# Mutating a minibinder against SUMO

A phenylalanine sits on a strand of the small ubiquitin-related modifier (SUMO), beside a helix and surrounded by lysines and an arginine. That patch was the site for a 63-residue minibinder. Every structure and binding effect described here was computed, and none was measured.

The target sequence: MSDTETKPSSQDGGDKKDGEYIKLKVIGQDSSEIHFKVKMTTHLKKLKESYSQRQGVPASTLRFLFEGQRIADNQTPKELGMEDEDVIEVYQEQTGGFWNH

The starting binder: PEIEEIEVPKEDEEGYVTLDFVYDGGDVYEIVRVPRRALALILYLFRKGYLRELYALVRRLQQ

The two are predicted to dock like this:
Amino acid sequence: MSDTETKPSSQDGGDKKDGEYIKLKVIGQDSSEIHFKVKMTTHLKKLKESYSQRQGVPASTLRFLFEGQRIADNQTPKELGMEDEDVIEVYQEQTGGFWNH
Amino acid sequence: PEIEEIEVPKEDEEGYVTLDFVYDGGDVYEIVRVPRRALALILYLFRKGYLRELYALVRRLQQ
């Protein structure tokens, strides 16, 4: 834990409170970068759907990864250990074909 | 989900503003940086409910 988060008694800590927002950077395959703020307890389905609406594609056609792991709809930033400025990568949902180049 | 509200903070640098698009009752915000001169049109499209046109405009402005 950083000393900037524990000194002196008036600091609002290195852990985000459940109602506090963190900023997540959602990066697409086209190098687009969309910034969202969500609460630590927000089900990430909401972020996935907002991103998909903004980009004009169904969320079911996309997979969202944090640190290489797929984000499930019912997961939250708190459960995944996300922090402010963390990155979510977005890829086309792939069904195993070798023709999608 | 649709944009439910647009919050307009102070100008963050010369010629640009940073907006918050509010979704899902405030559970999700999108941070959008656009030229200041586009703000009135963005707000107009939002007030009229022309959300498809609003998204297209923002996408064009951000490239």

In the starting model, the binder's third strand paired with the target's backbone at H35 and K37, placing binder residues V28 and E30 against the phenylalanine, F36. The binder's second helix met target residues Q53 and R54. Each mutant was made from the running best, initially this design, and all mutations refer to the binder.

1. Y55L was predicted to leave binding about the same, so the starting design stayed. On the second helix, tyrosine had rested against the target's Q53, whereas leucine only grazed its R54. The ring's contact apparently contributed little.

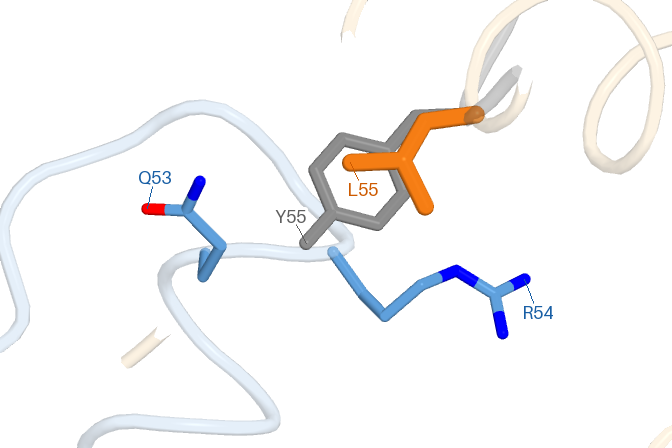
Y55L near target Q53 and R54, with the old side chain gray, the new one orange and target residues blue. Here and below, any dashes link polar atoms that lie close in one sampled model; the description keeps to bonds found in a majority of the models.

2. With D27K/Y29T/E30L/R59T, the complex was expected to form far less readily, and the mutant was dropped. It could not be placed reliably on the target. Binder D27 and E30 had formed salt bridges with target K46 and R54, so removing both acids and adding a lysine may have suited this basic surface poorly. The ring at 29 and the arginine at 59 went too, so no single mutation could be blamed.

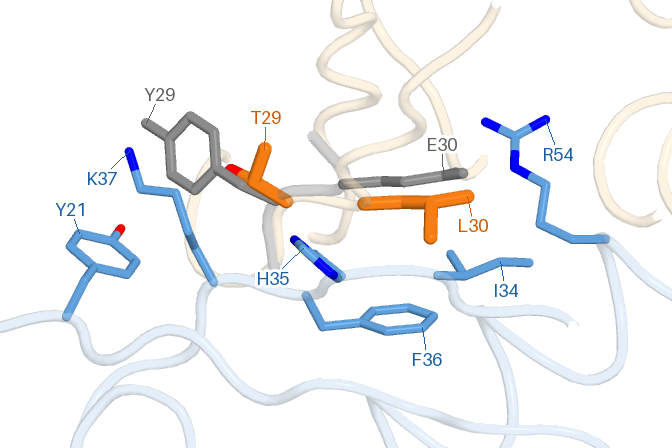
E30L and Y29T with target Y21, F36, K37 and R54.

3. D20E/D27E/Y29L/Y55L improved predicted binding and became the running best. Binder E20 kept the salt bridge to target K37. The longer E27 added a hydrogen bond to target T42, while its salt bridge to K46 became a simple contact. L29 lay against target Y21 and K37 as tyrosine had, and L55 only skimmed the target helix. Since Y55L alone had been neutral, the gain probably involved the other three.

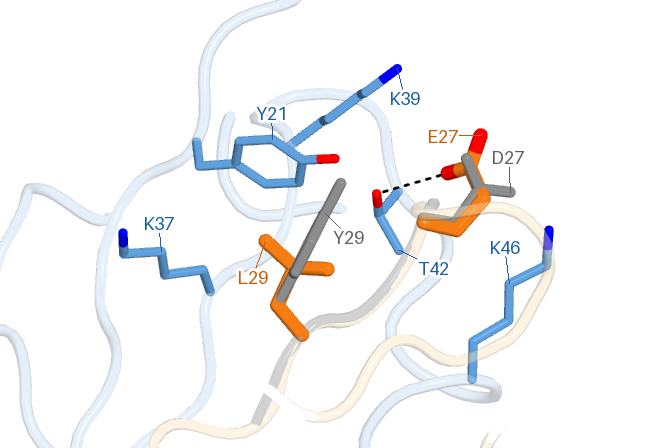
D27E and Y29L with target Y21, K37, T42 and K46.

4. Once E20I/L29S was in the sequence, computed affinity fell, and neither mutation was kept. Isoleucine could not replace the salt bridge to target K37. Serine preserved the backbone hydrogen bond to that lysine but lost the side-chain packing against it and target Y21, suggesting that strand pairing supplied only part of the grip.

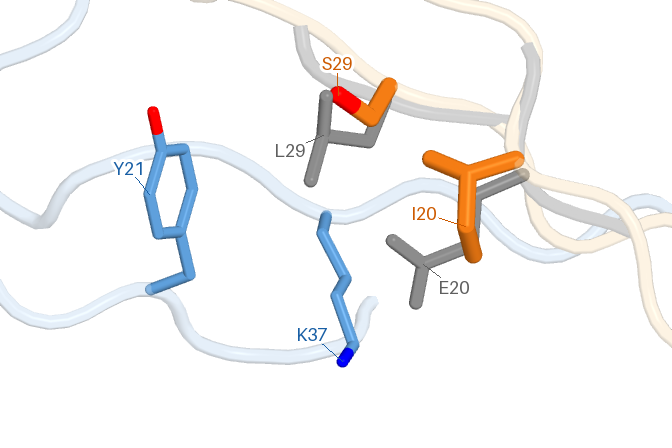
L29S and E20I beside target Y21 and K37.

5. Against the running best, E30L was predicted to make a far poorer binder and was discarded. Glutamate had touched target I34 and F36 and formed a salt bridge with R54, while the mutant had no dependable bound arrangement. In this sequence, at least, leucine seemed unable to make up for the lost charge pair.

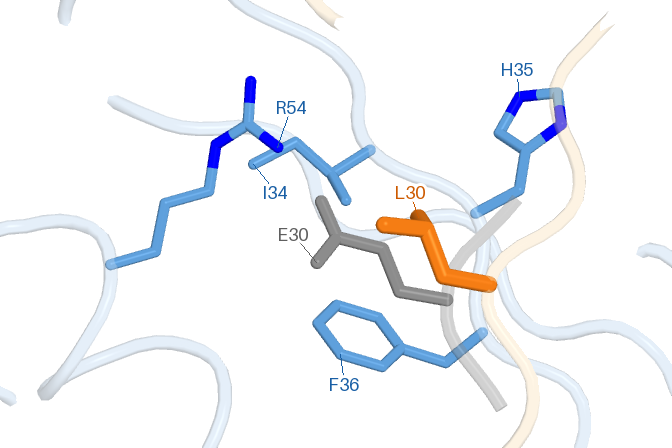
E30L with target I34, H35, F36 and R54.

6. With L29Y/E30D, the modelled complex formed more readily, giving a new running best. The restored tyrosine covered target Y21 and K37, and the shorter acid kept target F36 and the R54 salt bridge while letting go of I34. Elsewhere, binder E27 gained a salt bridge to target K39, and binder V58 and R59 made new contacts with the target helix, although Q62 lost its hydrogen bond there. The two mutations' effects could not be separated.

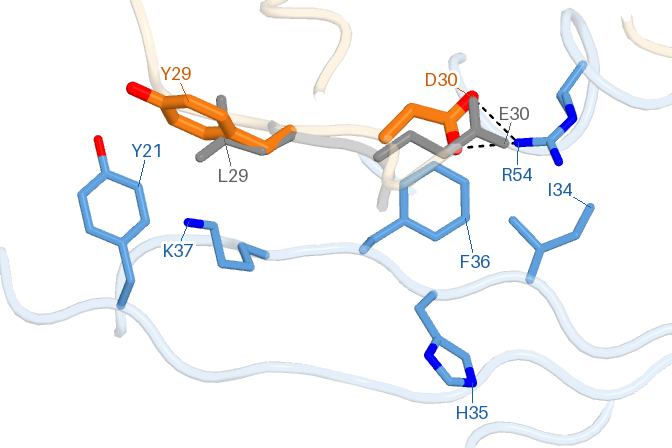
L29Y and E30D with target Y21, F36, K37 and R54.

7. The R52E mutant bound about as well in the prediction and was not carried forward. Neither side chain at this helix position made lasting contact with the target, which may be why reversing the charge mattered so little.

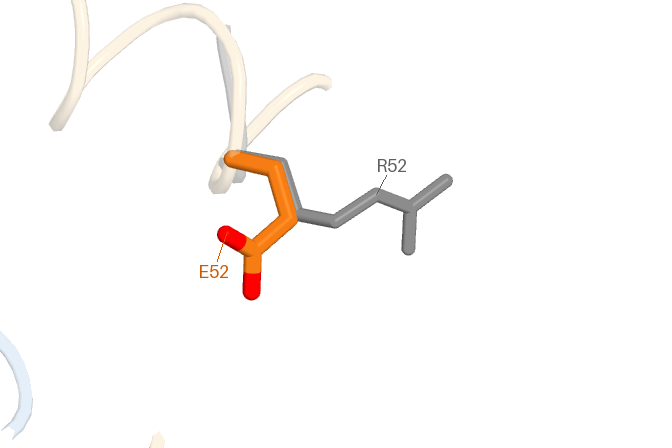
R52E, with no target residue near enough to draw.

8. After E20N, computed affinity was essentially unchanged, and E20 stayed. Asparagine gave up the salt bridge to target K37 at no evident cost. That hinted that the loss in mutant 4 came from serine at 29, or from isoleucine itself, more than from the missing charge.

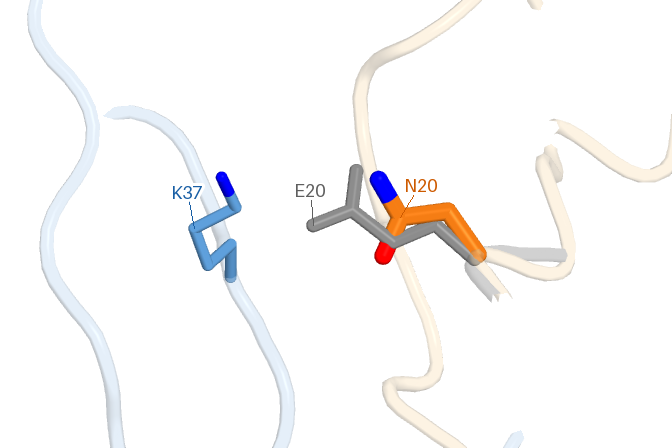
E20N beside target K37.

9. D24N/V32P was predicted to leave a far poorer binder, with no trustworthy placement, and was set aside. Binder D24 had leaned on target K46, and V32 on target R54. Proline lacks a backbone NH and may have distorted the third strand, though removing an acid near a lysine could also have hurt.

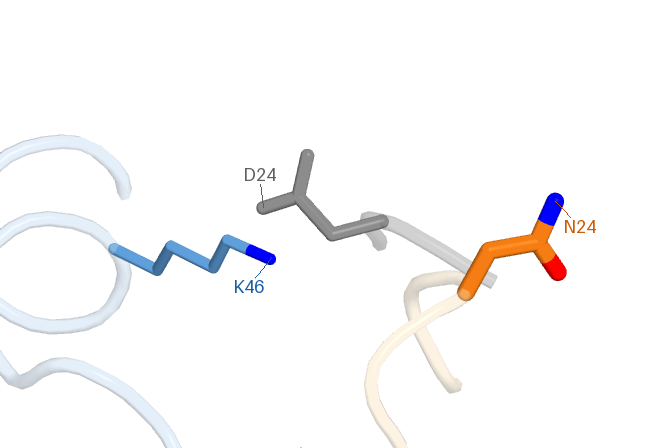
D24N near target K46, with the mutant overlaid on the earlier design's pose.

10. With D24R/Y29D, the complex was expected to form far less readily, so the running best stood. No reliable structure emerged, but the old contacts suggested two problems. Arginine brought positive charge toward target K46, and aspartate removed the ring that had covered target Y21 and K37.

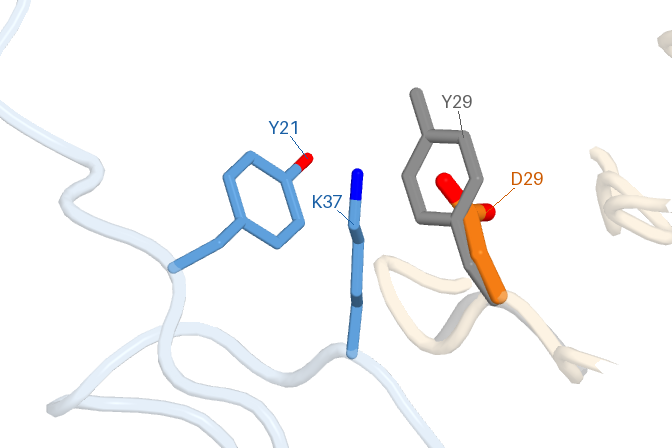
Y29D beside target Y21 and K37.

11. V28K/Y29W bound far worse in the prediction and was dropped, again without a convincing bound structure. Binder V28 had nestled among target F36, V38 and K46, where a lysine would plausibly face both nonpolar neighbours and a like charge. Tryptophan may also have been too bulky at 29.

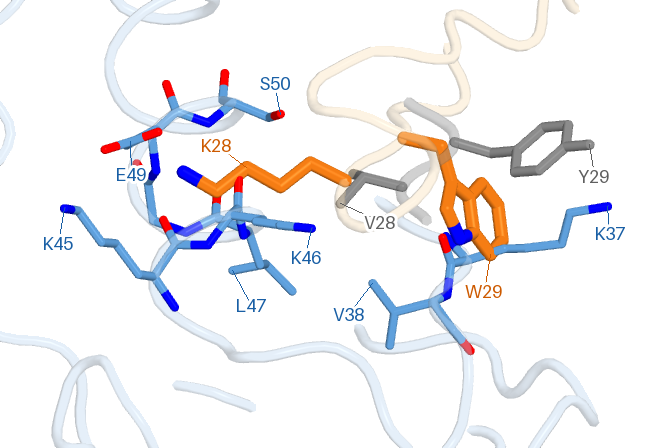
Y29W and V28K overlaid on the earlier design's pose, near target K37, V38, K46 and L47.

12. Once D30L/L51T was in place, computed affinity rose, and this became the running best. Leucine traded the salt bridge for packing against target F36 and R54, whose long side chain offers nonpolar surface. T51 only brushed target Q53, but binder Y23 gained a hydrogen bond to that residue and contact with target S50, while binder I31, V58 and R59 lost contacts. Leucine at 30 had fared badly in mutant 5, so its value apparently depended on having Y29, T51 or both.

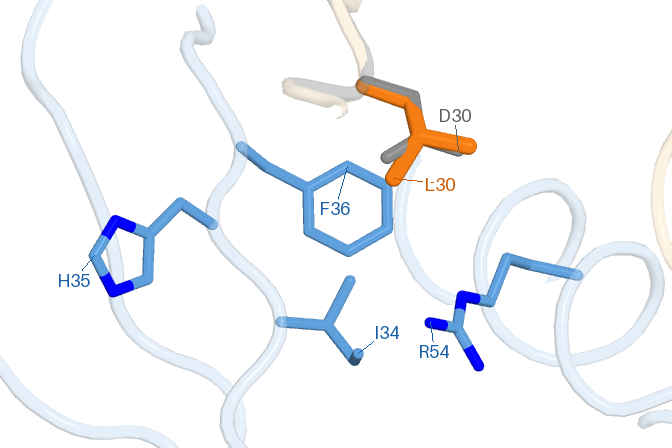
D30L with target I34, H35, F36 and R54.

13. G26Y/Y29Q/L30V/R59E was predicted to give a far poorer binder and was rejected. The backbone hydrogen bonds at 26 and 29 survived, but glutamine no longer lay along target K37, and valine reached target F36 but not R54. E59 lost arginine's hydrogen bond to the R54 backbone. These losses may have added up.

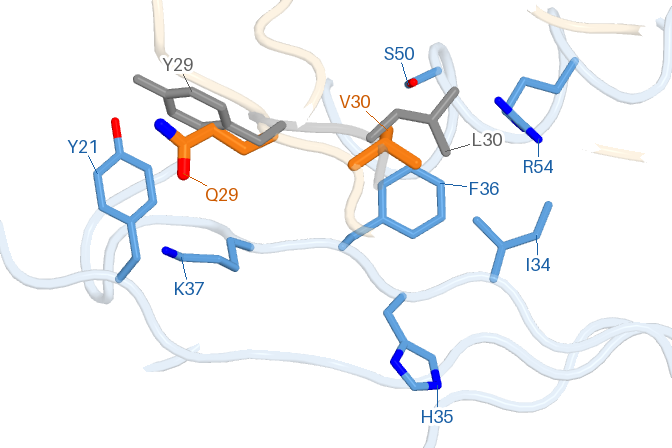
Y29Q and L30V with target Y21, F36, K37 and R54.

14. With Q62N, the modelled complex formed about as readily, and Q62 was retained. Glutamine had by then regained its hydrogen bond to target R54, which the shorter asparagine scarcely reached. That bond appeared dispensable.

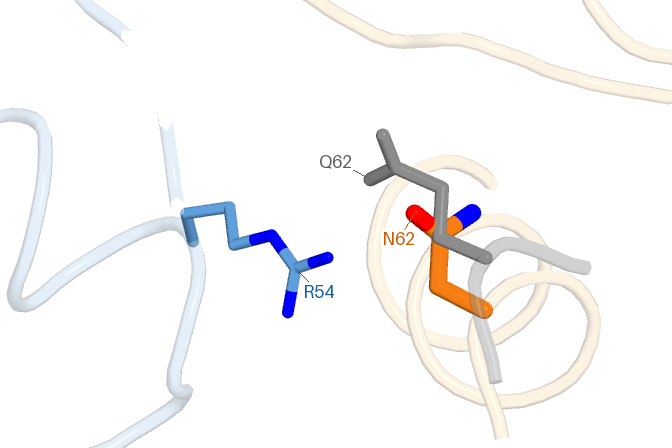
Q62N beside target R54.

15. P9V improved predicted binding and became the running best. Neither residue at this first-strand position held contact with the target, so direct contacts did not explain the gain. Valine suits strands better than proline and may have steadied the sheet, where binder I31 recovered its contact with target K23.

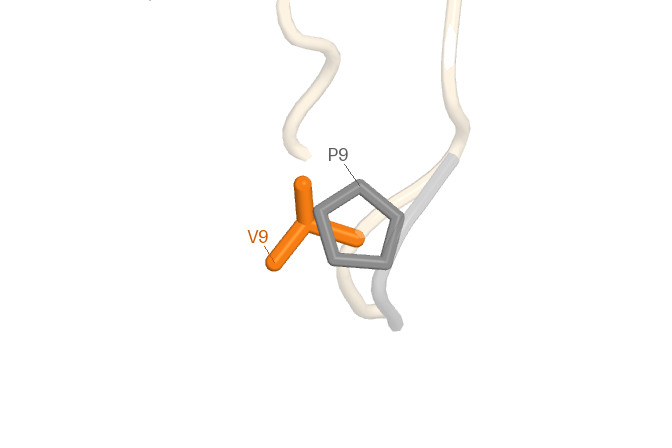
P9V, with no target residue within drawing distance.

16. After E20D/E27D, computed affinity stayed about level, and the glutamates remained. D20 still paired with target K37. D27 kept the backbone hydrogen bonds and the salt bridge to target K46, and added a bridge to K39. Either length of acid seemed to serve in this background.

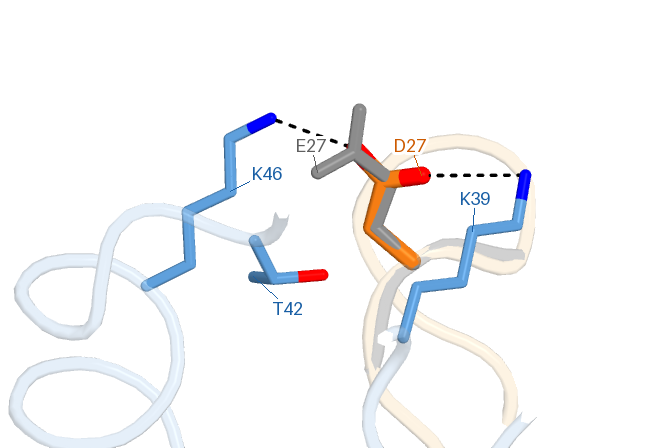
E27D with target K39, T42 and K46.

17. P1V/E27Y/L30D/L55Y was predicted to leave the binder far poorer and was not kept. Y27 lost the salt bridge to target K46, and V1 a backbone hydrogen bond to target Q53. Binder Y23 also came away from target S50 and Q53, and V28 from target F36. New salt bridges from binder D30 and D24, and Y55's added contact with target R54, evidently did not compensate.

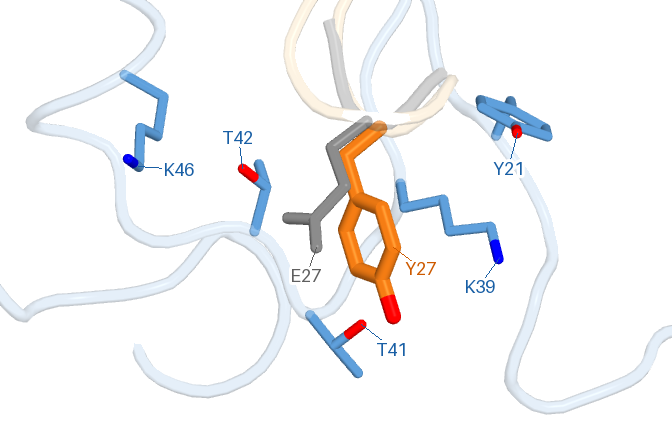
E27Y with target Y21, K39, T42 and K46.

The overall best was mutant 15, which differed from the start by P9V/D20E/D27E/E30L/L51T/Y55L. It was predicted to bind far better than the starting design, with a confidently modelled interface.

Its sequence: PEIEEIEVVKEDEEGYVTLEFVYDGGEVYLIVRVPRRALALILYLFRKGYTRELLALVRRLQQ

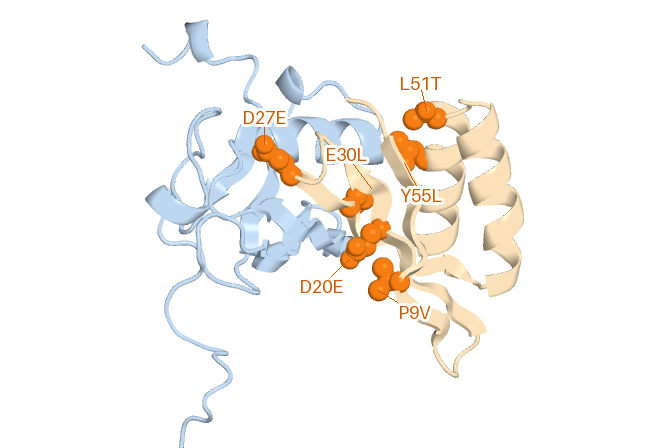
The final complex, with the target pale blue, the binder pale orange and side chains that differ from the start as orange spheres.

The predictions favor a binder whose third strand pairs with the target's backbone at H35, K37 and K39. Along that strand, they favor an acid at 27 near target K46, a small hydrophobic residue such as valine at 28 against target F36 and V38, and tyrosine or perhaps leucine at 29 over target Y21 and K37. Position 30 faces target F36 and R54 and can take an acid or leucine, though leucine succeeded only alongside Y29 and T51. Away from the interface, valine is preferred to proline at 9.

Binder Y23, I31 and R59 add contacts that were never tested alone, while positions 20, 52, 55 and 62 tolerated substitution. The features to avoid, all inferred from combined mutations, are positive charge at 24, 27 or 28, small or polar replacements for the ring at 29, and proline in the pairing strand.